# Redesigning a minibinder against ribosomal protein L7Ae, one step at a time

The target is ribosomal protein L7Ae from Bacillota; the sequence shown may be one domain of it.

Target sequence: MPNKKYLSMLGMARRAGKLSMGHDMALKAVMEHKTELVIFASDVSQRLVGEFDVAIEKSKHDVTVSIIPETINDIHRALGYKAGVITVDDINFSRRIKELINQEENEYGNKD

Starting binder: MSIKELIKELIDLIKKIRDKDLTKEEFKKNLFDFFEEFIEVMEREYDEERTKKFESAFLDALRLYEEWEKEDQ

Backbone model:
Amino acid sequence: MPNKKYLSMLGMARRAGKLSMGHDMALKAVMEHKTELVIFASDVSQRLVGEFDVAIEKSKHDVTVSIIPETINDIHRALGYKAGVITVDDINFSRRIKELINQEENEYGNKD
Amino acid sequence: MSIKELIKELIDLIKKIRDKDLTKEEFKKNLFDFFEEFIEVMEREYDEERTKKFESAFLDALRLYEEWEKEDQ
């Protein structure tokens, strides 16, 4: 089955060396102001998400948080690496991935 | 458009960056637009060999762009 477009773009970003994957590397990227986009798998704890919300607030930089419907295992299958949290450490990849995530939400979700 | 045609377009874009016929911003926009189009084509006609070729060319183009930015310093 084909991956969603944002997963394909994330895969390319990883191959280009533009992702920080996993808690420690992603948190470092936020604190060092390397990223404008933090992505969480659907099955991470709320504690993890809250930790990053605090870090983003303290960084005083605009960082978008997206929780995608894919689980950690789905991310492993798509990207070849298990991670519950990913940062996109390039503005061009970040902008395009944000757009692709929004497109999937609009096509998939029915707003009640 | 086919994956084969997209690979040709990407190679042509690489020639333009080498000749500096585009601004850096134009190059980045075109490069990412080609990748998004490639994703759509891959959904219609997946071909493992050509997919790998496109991905390799895309990474080569991105590396050339990054080298271009270093030269301007």

All the structures and all the changes in binding described here were computed with a structure prediction model; nothing was measured in the lab.

Step 1. The first mutation put valine in place of Phe35, on the binder's second helix, with the starting design as the incumbent. It ranked worse, so the incumbent stayed. Phe35 had packed against the target's Ser8, Met9 and Met12, whereas Val35 was not placed with any confidence. Valine is smaller and has no ring, so it probably could not fill the same space.

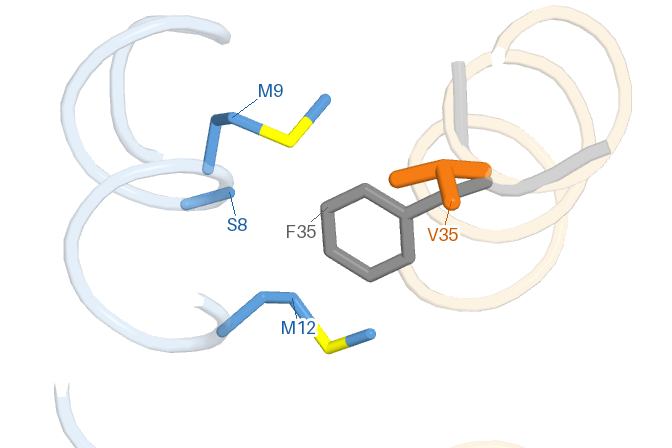
Valine in place of Phe35, with the old side chain in gray, the new one in orange and the target's Ser8, Met9 and Met12 in blue. Dashes in these pictures mark polar contacts in a single prediction; only those that persist from model to model count as bonds in the text.

Step 2. Here phenylalanine was tried in place of Leu62, on the third helix. The mutation came out far ahead in the prediction, and the design carrying it became the incumbent. Leu62 had packed only on the target's Phe93. Phe62 kept that contact and also reached Ala16, Lys18 and Asp90. The likely reason is size: the larger aromatic side chain could cover more of the target's surface.

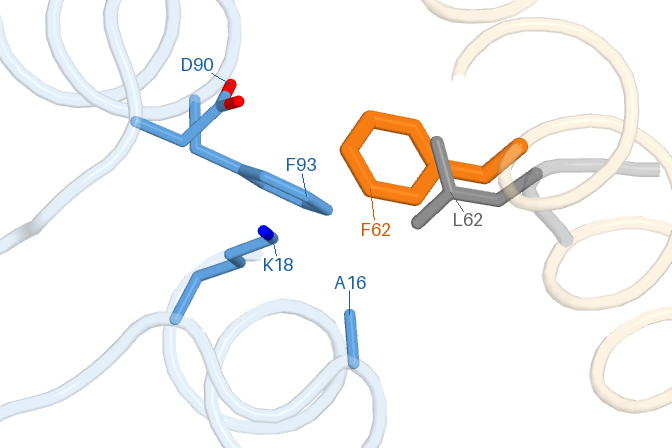
Phenylalanine in place of Leu62, near the target's Ala16, Lys18, Asp90 and Phe93.

Step 3. Threonine took the place of Ile39, on the second helix. The predicted effect was close to nil, and the mutation was not carried forward. Ile39 had packed on the target's Lys5 and Ser8, and Thr39 made only marginal contact with either. Since so much contact was lost at so little predicted cost, this packing probably contributed little.

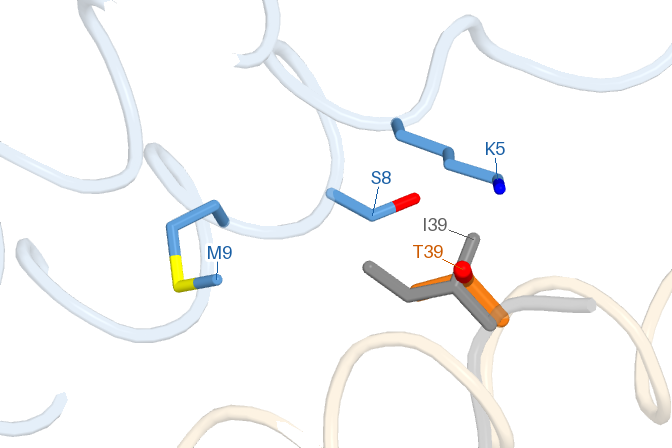
Threonine in place of Ile39, with the target's Lys5, Ser8 and Met9.

Step 4. Phenylalanine was placed at another leucine of the third helix, Leu59. This time the predicted effect was strongly negative, and the incumbent was kept. Leu59 had packed on the target's Met12, Arg15 and Ala16, but the model gave no reliable position for Phe59. Perhaps the bulkier ring did not fit where leucine had; the contacts alone cannot confirm it.

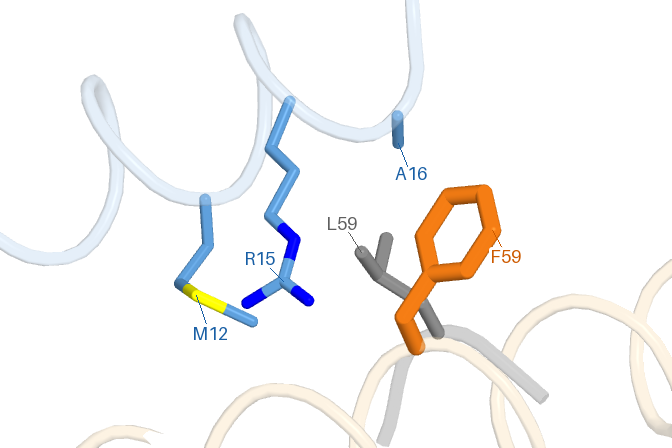
Phenylalanine in place of Leu59, with the target's Met12, Arg15 and Ala16.

Step 5. Four mutations came together: methionine in place of Phe35, isoleucine in place of Leu59, proline in place of Phe62 and lysine in place of Glu66. The combination ranked far worse than the incumbent, which stood. In the incumbent, Phe35 packed on the target's Ser8, Met9 and Met12, Leu59 on Met12, Arg15 and Ala16, and Phe62 on Ala16, Lys18, Asp90 and Phe93, while Glu66 formed a salt bridge with Lys18. None of the replacements was confidently placed. Proline tends to disrupt helices, which makes it a suspect, but the blame cannot be divided among the four.

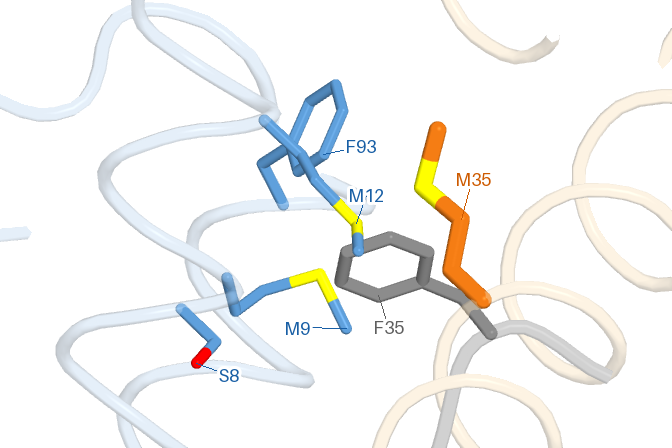
Methionine in place of Phe35, one of this step's mutations, with the target's Ser8, Met9, Met12 and Phe93.

Step 6. Another group of four followed: methionine in place of Lys29, alanine in place of Ile39, proline in place of Glu55 and threonine in place of Glu66. Together they were expected to reduce affinity greatly, and the incumbent did not change. Before, the backbone of Lys29 hydrogen-bonded to the target's Arg96, Ile39 packed on Lys5 and Ser8, Glu55 packed on Met12 and paired with Arg15, and Glu66 paired with Lys18. Afterwards, no new residue had a dependable position. Proline within the third helix is again a plausible culprit, though nothing here isolates it.

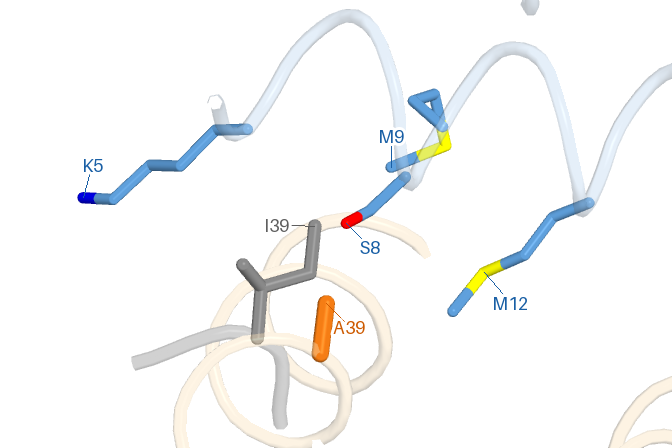
Alanine in place of Ile39, one of this step's mutations, with the target's Lys5, Ser8, Met9 and Met12.

Step 7. Serine replaced Phe58, on the third helix. The mutation came out far behind in the prediction and was dropped. Phe58 had packed on the target's Met12 and Phe93; Ser58 held no steady contact with the target. Nearby side chains shifted too: Phe35 gained Phe93 but lost Ser8, Phe38 gained Met12, and Ile39 exchanged Lys5 for Met9. These new contacts did not rescue the design, presumably because a small, polar serine cannot replace a large hydrophobic ring.

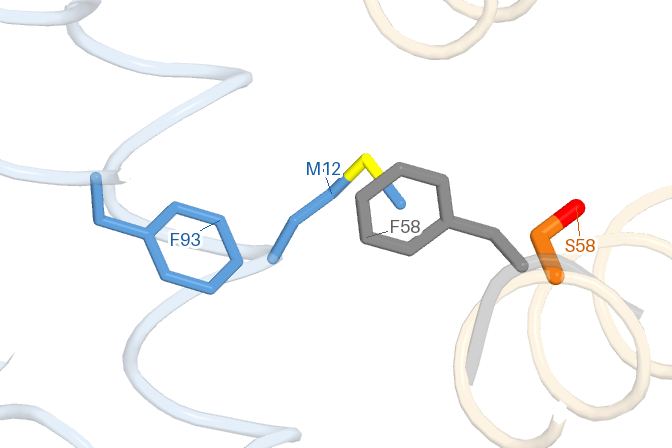
Serine in place of Phe58, with the target's Met12 and Phe93.

Step 8. Asparagine was put in place of Glu36, on the second helix. It ranked worse, and the incumbent remained. Glu36 had formed a salt bridge with the target's Arg96, despite lying near the like-charged Glu99. Asn36 still hydrogen-bonded to Arg96 and packed on it, but it is neutral, so the attraction between opposite charges was gone. That loss is the likeliest reason, although the binder's Glu40 also stopped packing on the target's Lys5.

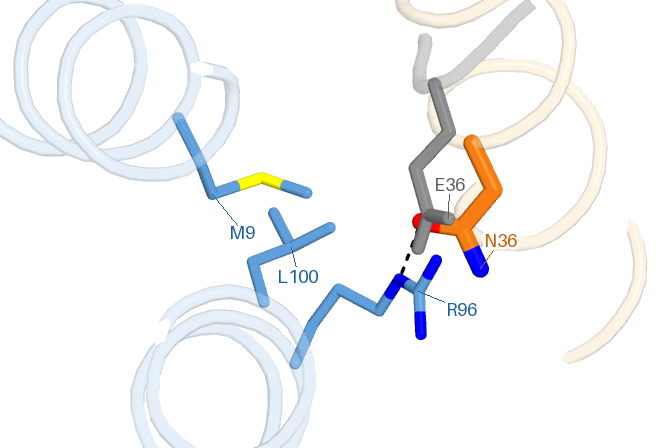
Asparagine in place of Glu36, with the target's Met9, Arg96 and Leu100.

Step 9. This step combined histidine in place of Lys29, leucine in place of Phe32, threonine in place of Glu36 and isoleucine in place of Glu66. The predicted effect was heavily negative, so none was carried forward. The incumbent had a backbone hydrogen bond from Lys29 to the target's Arg96, packing of Phe32 on Met9, Asn92, Phe93 and Arg96, and salt bridges from Glu36 to Arg96 and from Glu66 to Lys18. No replacement was confidently positioned. The group removed two acidic side chains and an aromatic one, but the share of each in the result is unknown.

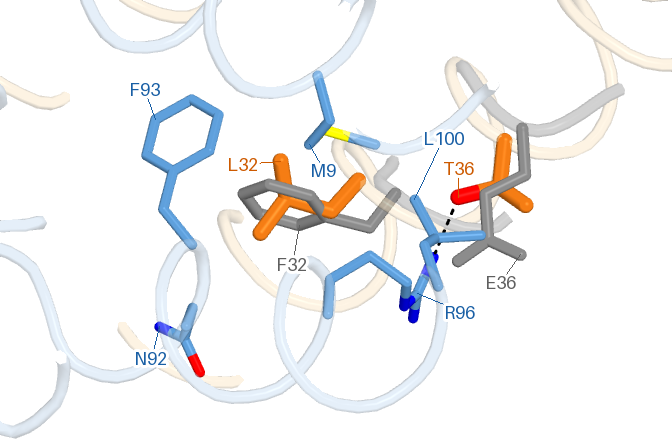
Leucine in place of Phe32 and threonine in place of Glu36, two of this step's mutations, with the target's Met9, Asn92, Phe93, Arg96 and Leu100.

Step 10. Alanine was tested in place of Phe35. The change was expected to reduce affinity, and the incumbent was retained. Where Phe35 had packed on the target's Ser8, Met9 and Met12, Ala35 only grazed the two methionines. Ile39 picked up a contact with Met9, while Leu59 lost its packing on Met12. Alanine is probably just too small to fill the space left by the ring.

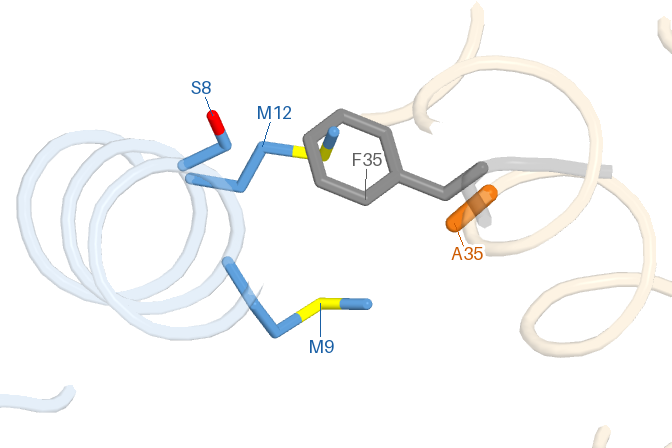
Alanine in place of Phe35, with the target's Ser8, Met9 and Met12.

Step 11. Leucine was substituted for Lys28, on the second helix. It ranked better, and the design with Leu28 became the new incumbent. Lys28 had hydrogen-bonded to the target's Asn92; Leu28 packed against that same residue instead. The inference is that an uncharged, hydrophobic side chain suited this spot better than a charged one, even at the price of a hydrogen bond.

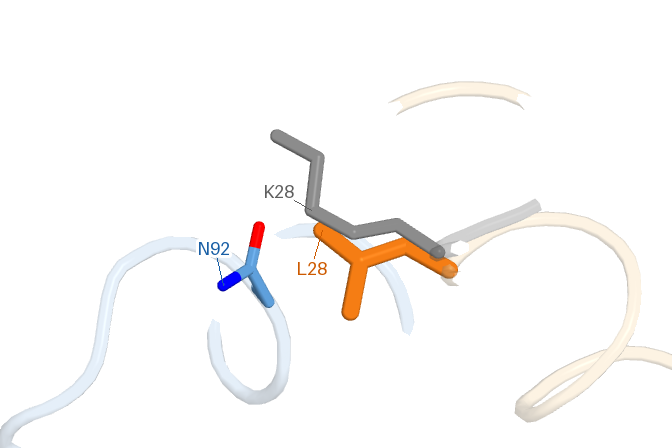
Leucine in place of Lys28, with the target's Asn92.

Step 12. Valine was tried once more in place of Phe35, now alongside Leu28. It came out far behind in the prediction, and the incumbent held. This time Val35 had a clear position, but it packed only on the target's Met9, without the Ser8 and Met12 contacts of Phe35. Leu59 also lost its packing on Met12. As before, the smaller side chain probably left space unfilled.

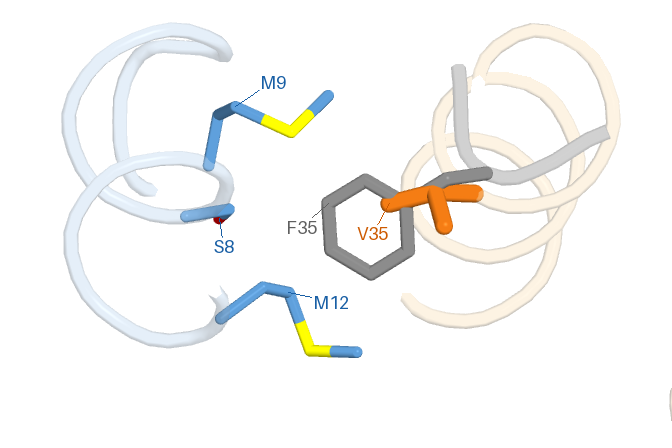
Valine in place of Phe35 in the Leu28 design, with the target's Ser8, Met9 and Met12.

Step 13. Tyrosine replaced Ile14, on the first helix. The predicted effect was negative, and the incumbent was unchanged. Neither Ile14 nor Tyr14 had a steady contact with the target. The one recorded change was a gain: the binder's Glu36 now packed on the target's Leu100. The contacts therefore do not explain the result.

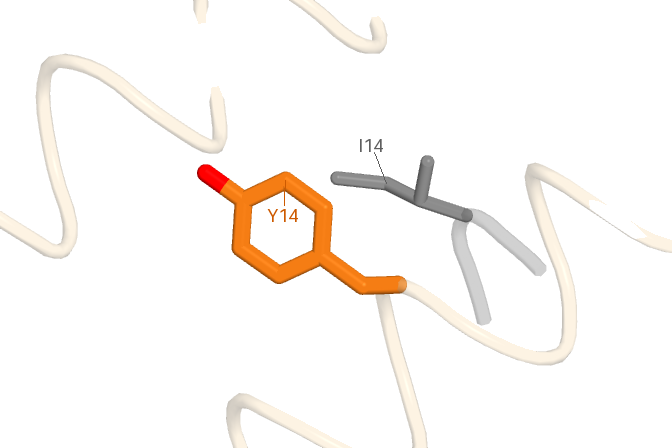
Tyrosine in place of Ile14, with the old binder laid onto the new pose and no target residue close enough to be drawn.

Step 14. Tyrosine was introduced in place of Phe32, on the second helix. The mutation ranked far worse and was not kept. Yet Tyr32 retained the packing of Phe32 on the target's Met9, Asn92, Phe93 and Arg96, and its side chain added a hydrogen bond to the backbone of Phe93. Glu36 gained packing on Leu100 as well. Nothing in these contacts accounts for so large a drop, a reminder that more contacts need not mean a better prediction.

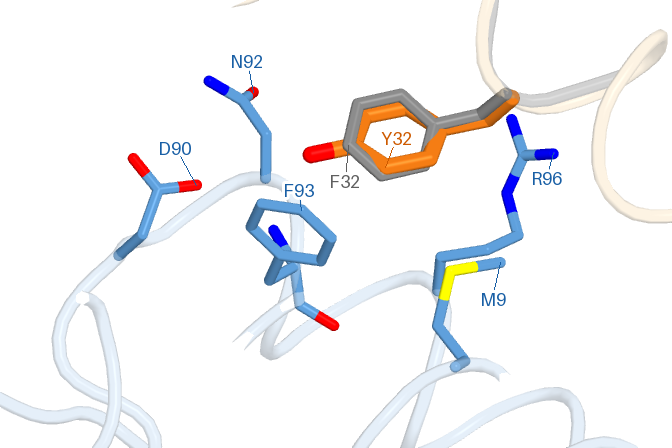
Tyrosine in place of Phe32, with the target's Met9, Asp90, Asn92, Phe93 and Arg96.

Step 15. Asparagine stood in for Lys29, on the second helix. It ranked level with the incumbent, which was kept. Lys29 had touched the target through a backbone hydrogen bond to Arg96, and Asn29 was left with only a faint contact there. Because the lysine side chain was not making that bond, exchanging it probably mattered little.

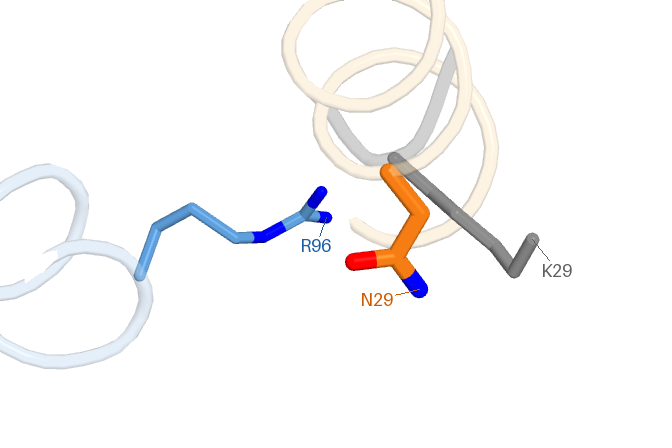
Asparagine in place of Lys29, with the target's Arg96.

Step 16. Four mutations were joined: arginine in place of Lys16, asparagine in place of Lys29, methionine in place of Phe38 and tyrosine in place of Phe62. The set was expected to enhance affinity, and it became the incumbent. Residues 16 and 38 had no steady target contact before or after, and Asn29 again barely met Arg96. The clearest change was at position 62. Phe62 had packed on the target's Ala16, Lys18 and Phe93; Tyr62 packed on Asp90, Asn92 and Phe93 and hydrogen-bonded to Asp90 and Asn92. Glu36 also gained packing on Leu100. Tyrosine's polar hydroxyl may suit these polar neighbors, but asparagine at 29 was the only one of the four tested alone, so the gain cannot be credited to Tyr62.

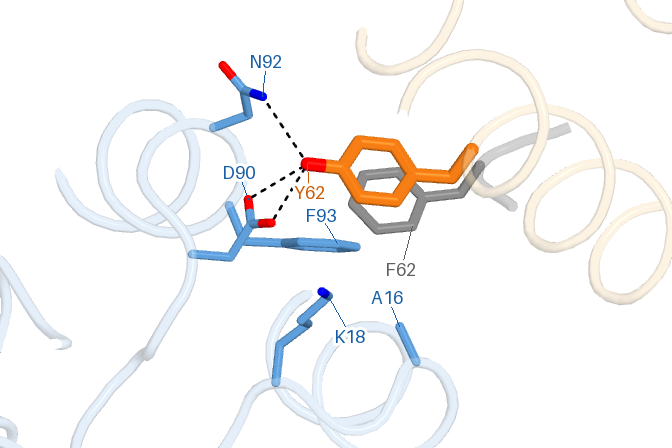
Tyrosine in place of Phe62, one of this step's mutations, with the target's Ala16, Lys18, Asp90, Asn92 and Phe93.

The best design overall was this last incumbent, predicted to be far better than the starting one. It differs by Arg16, Leu28, Asn29, Met38 and Tyr62.

Final binder: MSIKELIKELIDLIKRIRDKDLTKEEFLNNLFDFFEEMIEVMEREYDEERTKKFESAFLDAYRLYEEWEKEDQ

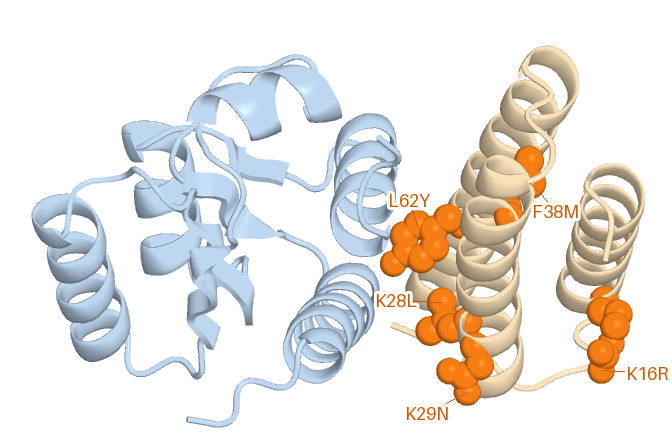
The whole final complex, with the target in pale blue, the binder in pale orange and the side chains that differ from the start as orange spheres.

What this target wants, as far as the predictions go, is a hydrophobic core flanked by acidic side chains. Phe35 and Phe58 meet the target's Met9, Met12 and Phe93 region, and the predictions favor keeping both: valine and alanine fell behind at 35, as did serine at 58. Phe32 is best left as it is, since even tyrosine did badly there. Position 59 favors leucine over phenylalanine. Position 62 favors a large aromatic: phenylalanine clearly beat leucine, while tyrosine did well only as part of a group. At 28, leucine was preferred to lysine.

Around this core, the target's Lys5, Arg15, Lys18 and Arg96 call for negative charge, which the binder supplies with Glu40, Glu55, Glu66 and the pair Asp33 and Glu36. Only Glu36 was tested alone, where neutral asparagine ranked worse; the case for the others rests on their modelled salt bridges. Positions 29 and 39 look more forgiving, as asparagine and threonine there changed little.

The predictions advise against shrinking the core phenylalanines or assuming that a ring helps everywhere. Proline in the third helix is also best avoided, though it appeared only in groups that failed together. Finally, a new contact is not proof of progress: Glu36 reached Leu100 in designs that ranked worse as well as in the best one.